The target is a DUF3224 domain-containing protein from Acidobacteriota.

Target sequence: MKIKSPFKITSWEPHTEENDELADIARARIRKEFTGAMTGTSVANAILYQTPAKSGGYAALERITAKIGEREGTFVVQHSGIRGADGSGPAYGDVVPGSGTDGFEGVTGSMNIGQEDDGEFFLFDLEFK

Starting minibinder: SEEEKQMKIIMKILEFFVEKLSGGNDEEEKKLLEEAKSLKDNLKALKKFVKKNFGFLSWLLRI

Predicted structure:
């Protein structure tokens, strides 16, 4: 089942520590609101790194509280990406098996992140039990 | 307003990347950050500016 869900970031909270050996690897708590085929909200912890040449990468674990049709519940995705300095680089993720609750119990699948002129979206490919 | 909230989030992320992750030592990025601040009343213009001038950050705003 292919699901396109536009989103907007509703909060972005960096976490820093004094004397951090990894100060150049940022951590952020990110909240989103989803619209479209899946509606809901999410909270993610992300780690982020940019080189001086402006290439970089990230990884995130994101809990999504979601509704798709009559299915309501939560699930967790793990997603990451590497970006070259020229701006190229896809972001991909997968549903963490066993993370689904209620209407999402047993959900599996993959996702990627897209961008169009009118905004950013998650594109899911989900299998329900 | 919702547009004001979105612009504040974009600016917060921009400032974090320019000042913290680049160490505040990239003079071109500092100049671009100041230009971004001048777009304070136009969310579409700010988004276009970020997409053209902060490619990594534009990519990351999708996470």

All structures here are models, and the effects on binding are estimates that no experiment has tested.

The first step is F16D, in binder helix 1, where the phenylalanine rests on target W12, P14 and A26. Predicted engagement falls far below that of the starting design, our template. No reliable docking emerges, probably because a short, charged side chain cannot cover this nonpolar patch.

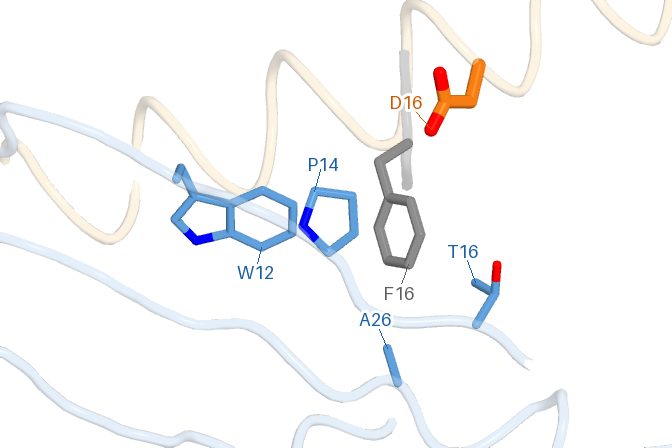
F16D, laid onto the template's pose, beside target W12, P14, T16 and A26, with the old side chain gray, the new one orange and target residues blue. These views use one predicted model apiece and draw its polar contacts as dashes; the text counts only contacts that most of the models share.

Next comes Q6I/R62A. Q6, in helix 1, touches target K8 and hydrogen-bonds to the target's I9 backbone; R62, in helix 4, lies against target I113, Q115 and E120. Binding is predicted to be about as strong as before, and the template stays. I6 keeps only the K8 contact and A62 hardly reaches the target, so the lost interactions seem dispensable or offset elsewhere.

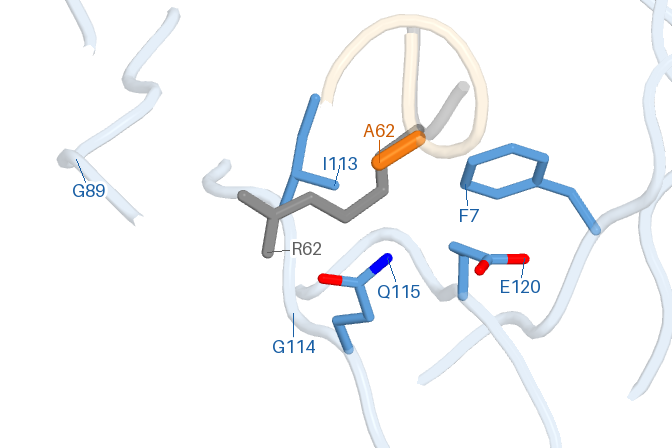
R62A near target F7, I113, Q115 and E120.

I9T/I63V shrinks two isoleucines. Binder I9 meets target I9 and T10, while the terminal I63 touches target I30 and Y58 and bonds to K32 through its backbone. The computed verdict is a loss. T9 gives up target T10 and V63 gives up I30, so thinner packing at either site could be responsible.

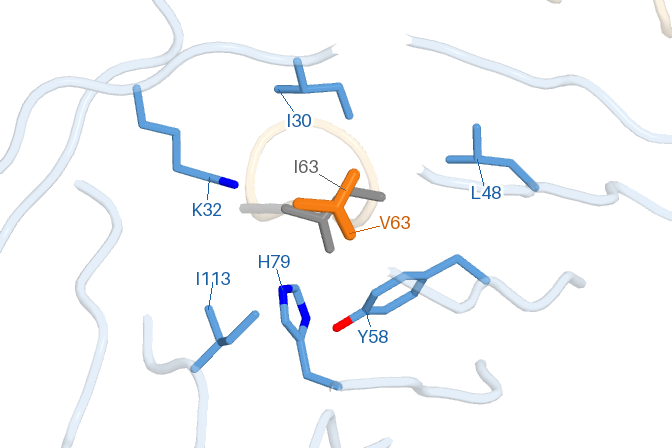
I63V among target I30, K32, L48 and Y58.

In E29K/F56K, helix 2 loses a glutamate that salt-bridges to target K54, and helix 4 a ring that contacts target Y49, Q50, S55, G56 and R83. Predicted engagement is reduced. The binder shifts, K29 finds no lasting partner, and K56 moves to target A85 and D86. Both lysines plausibly sit badly near the target's positive K54 and R83.

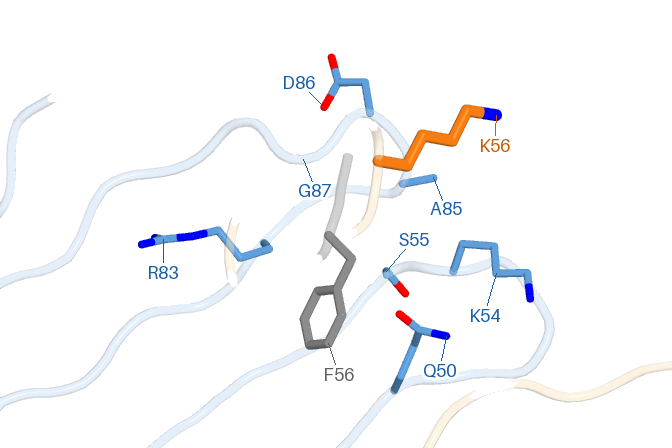
F56K with target Q50, K54, R83, A85 and D86.

I13L/L61I swaps isomers at I13, which leans on target W12 from helix 1, and L61, which grazes target F7 and I9 from helix 4. The variant is predicted to bind far more weakly. It has no dependable pose, leaving no contacts to explain how such conservative changes cost so much.

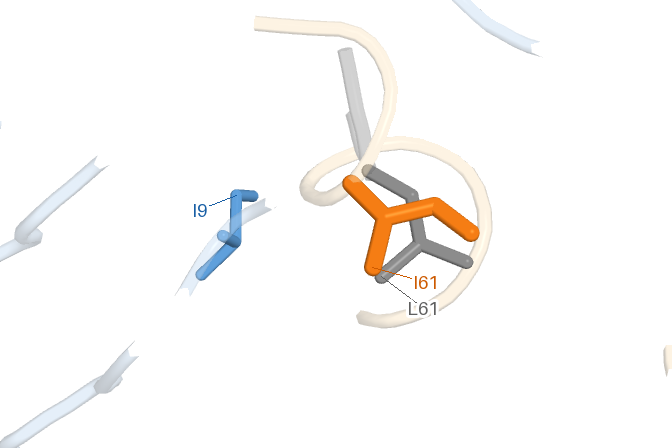
L61I beside target I9.

F56Q changes only the ring lying between target Q50, G56 and R83. The modelled result is a large loss. The binder no longer settles convincingly, which suggests that this site needs a broad nonpolar surface that glutamine cannot supply.

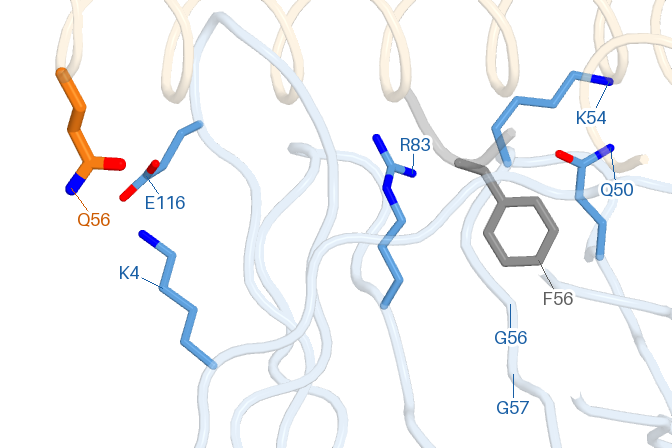
F56Q, laid onto the template's pose, near target Q50, K54, G56 and R83.

I13L/L60F alters the isoleucine on target W12 together with a helix 4 leucine that contacts target L48 and Y58. Computed engagement drops far below the template's. The placement is uncertain; a ring may crowd position 60, but I13L could equally be the cause.

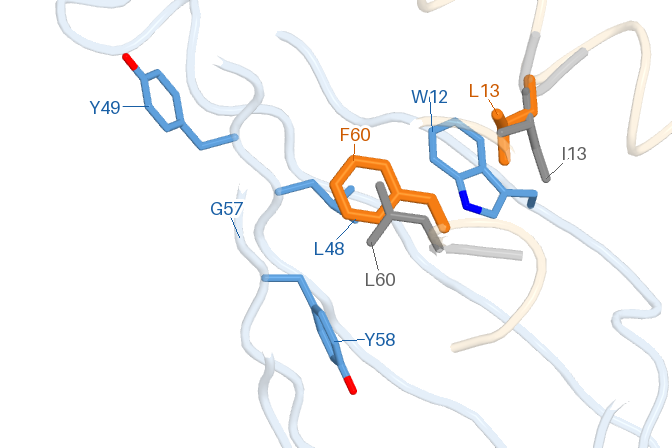
L60F and I13L with target W12, L48 and Y58.

K12A/I13L changes two neighbours on target W12, with K12 bonding to its backbone and I13 packing against it. Predicted binding is again much weaker, without a credible pose. Suspicion falls on I13L, common to three such results, although it never appears alone.

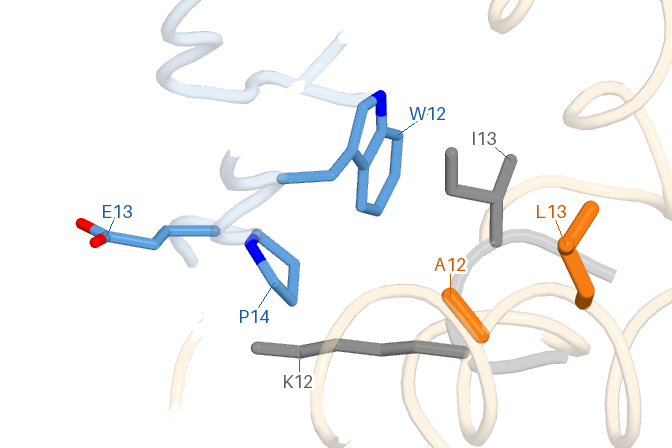
K12A and I13L beside target W12, E13 and P14.

F16S/G55Q replaces the ring on target W12, P14 and A26, plus a helix 4 glycine whose backbone bonds to target R83. The prediction is a heavy loss. No firm arrangement appears; as with aspartate, removing the ring could suffice, though G55Q may contribute.

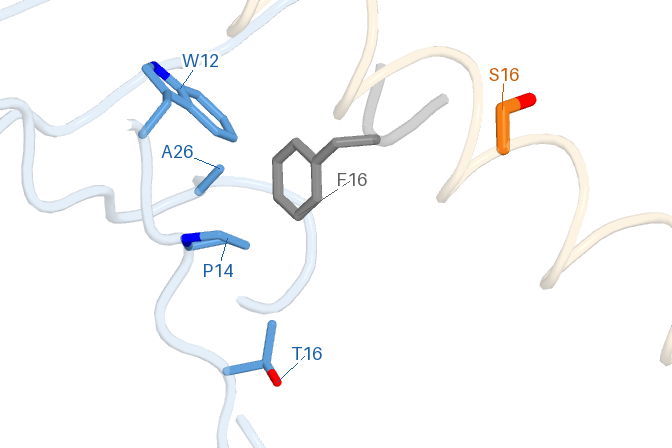
F16S, laid onto the template's pose, near target W12, P14, T16 and A26.

F16V puts a small hydrophobic residue in place of that same ring on target W12. Modelled engagement is greatly reduced. Docking is again unresolved, so nonpolar character alone seems insufficient: position 16 apparently needs phenylalanine's reach or flat face.

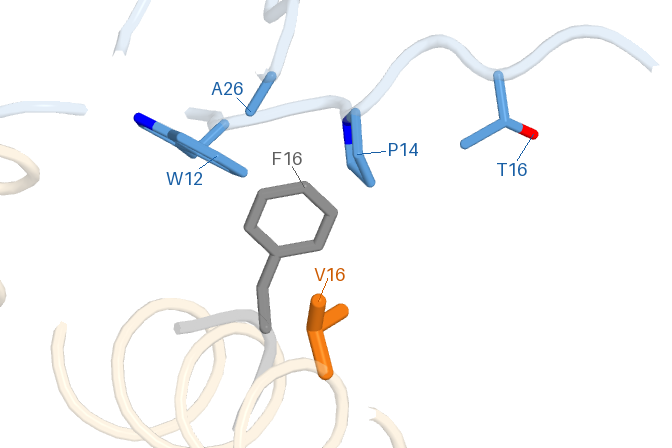
F16V facing target W12, P14, T16 and A26.

E29N/L60I changes the salt-bridge partner of target K54 and the leucine on target L48 and Y58. Predicted strength matches the template, which is kept. N29 only brushes K54, and I60 trades Y58 for target W12 while retaining L48. The bridge looks expendable here, though a new one from binder K47 to target E120 may compensate.

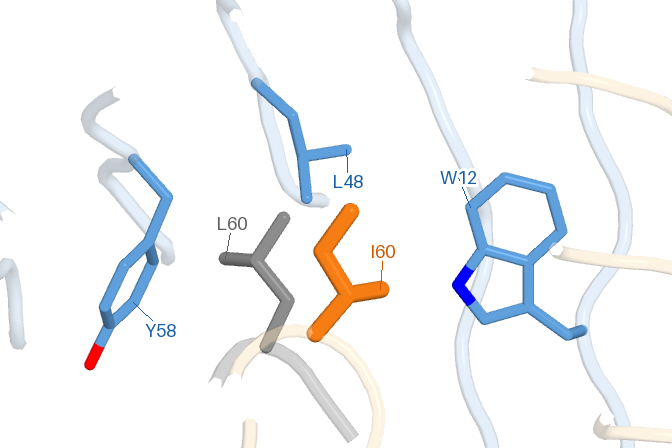
L60I among target W12, L48 and Y58.

G55S adds a small side chain where the binder backbone bonds to target R83. The computed effect is neutral, and the template stands. Serine also hydrogen-bonds to R83, perhaps making it an even exchange, although binder D26 loses its bridge to target K54.

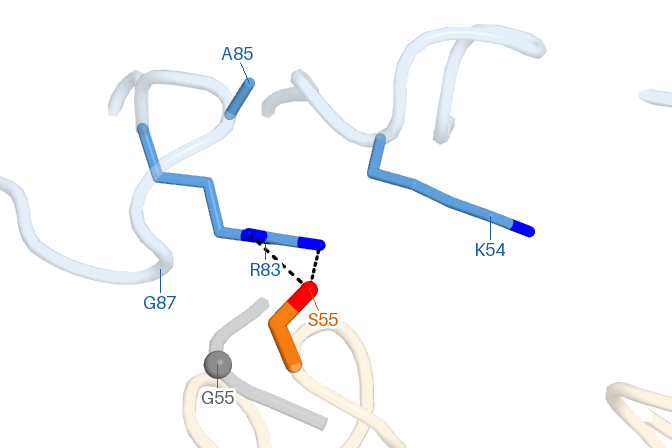
G55S near target K54, R83, A85 and G87.

M7K/W59F pairs a helix 1 methionine that has no persistent target contact with a helix 4 tryptophan that touches target G57, Y58, G81, I82 and R83 and bonds to the G89 backbone. Predicted engagement improves, making this the template. K7 stays clear of the target, while F59 sits on target Y58, R83 and A91, and binder K47 bridges to target E120. The smaller ring may seat better, but the two mutations are not separated.

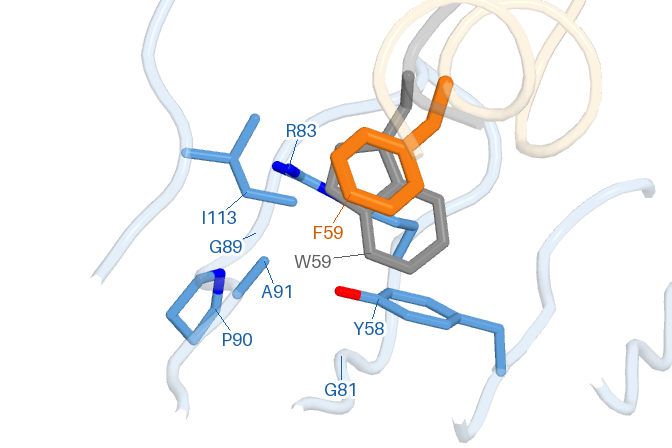
W59F with target Y58, G81, R83, G89 and A91.

G23V/R62A changes a loop glycine with no regular target partner, and the arginine that now bonds to target Q115 and touches E120 but lies near the like-charged R83. The variant is predicted to bind more strongly and becomes the template. V23 makes no stable contact, and A62 still meets Q115 and E120. Relief of repulsion is plausible, yet R62A brought no gain alongside Q6I, so V23 or the new background may matter.

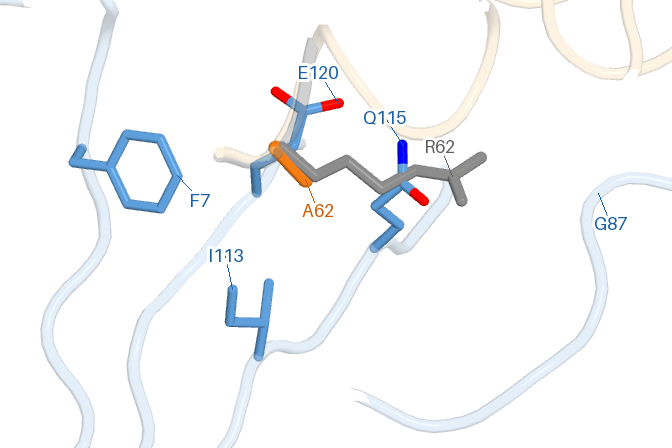
R62A beside target I113, Q115 and E120.

F16Y/F17E alters adjacent helix 1 rings. Both touch target W12 and A26, with F16 also reaching P14 and T16, and F17 reaching L48. The computed verdict is a large loss. Y16 keeps most of its contacts, whereas E17 leaves its hydrophobic partners for target Q50. That makes the glutamate the likelier cause, without clearing the tyrosine.

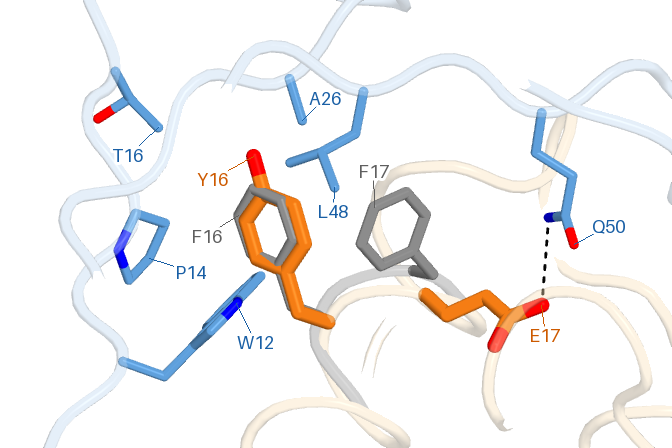
F16Y and F17E with target W12, P14, A26, L48 and Q50.

G55P/F59W replaces a glycine that skims target K54, A85 and G87, and the ring on target Y58, R83 and A91. Predicted engagement is far lower. P55 presses on K54 and A85 and W59 gains contacts, but binder F56 loses its backbone bond to target K54. Since earlier designs accommodate tryptophan, proline may be distorting this part of helix 4.

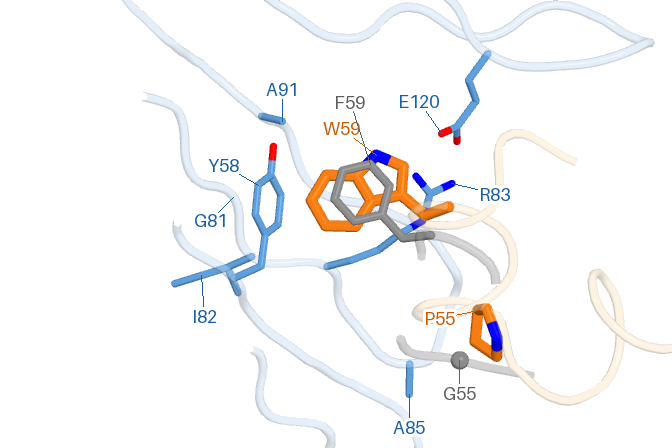
F59W and G55P near target Y58, G81, I82, R83 and A85.

I13Q puts a polar residue in place of the isoleucine on target W12. Binding is predicted to be stronger, and the mutation is kept. Q13 still lies on W12, while binder F56 gains target L48 and Y58 and binder S58 bonds to target R83. The local contact does not explain the gain; a flexible side chain without leucine's or isoleucine's branching may let helix 4 settle differently.

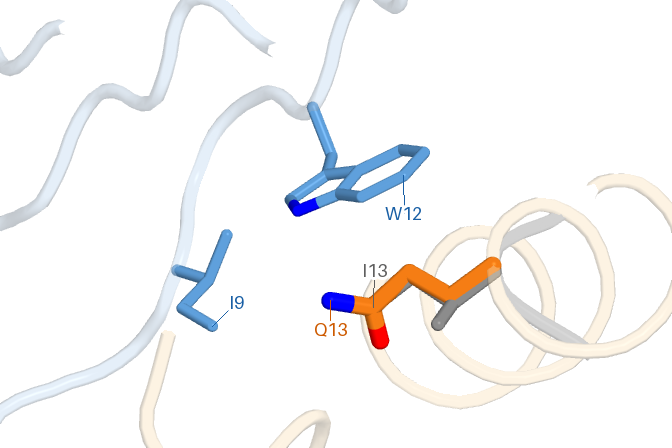
I13Q beside target I9 and W12.

The best design is therefore M7K/I13Q/G23V/W59F/R62A, predicted to bind far better than the start, with a confidently modelled interface.

Final sequence: SEEEKQKKIIMKQLEFFVEKLSVGNDEEEKKLLEEAKSLKDNLKALKKFVKKNFGFLSFLLAI

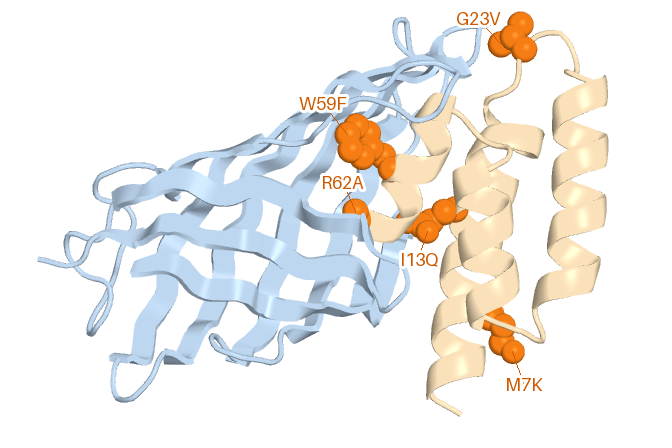
The final complex, with the target pale blue, the binder pale orange and side chains that differ from the start as orange spheres.

For this target, the predictions favor hydrophobic anchors on two binder helices. Helix 1 wants phenylalanine at 16, over target W12 and P14, and probably another at 17, reaching target L48, with glutamine at 13. Helix 4 wants phenylalanine at 56, along target L48 to Q50 and S55 to Y58. Phenylalanine at 59, an aliphatic residue at 60, alanine at 62 and the isoleucines at 9 and 63 also suit the models, though these preferences rest on paired mutations. The polar contacts from binder positions 6 and 29 look more negotiable, and 55 accepts glycine or serine.

The predictions argue most clearly against small or charged residues at 16 and polar ones at 56. Less certainly, they disfavor leucine at 13, glutamate at 17, proline at 55 and added positive charge facing target K54 and R83.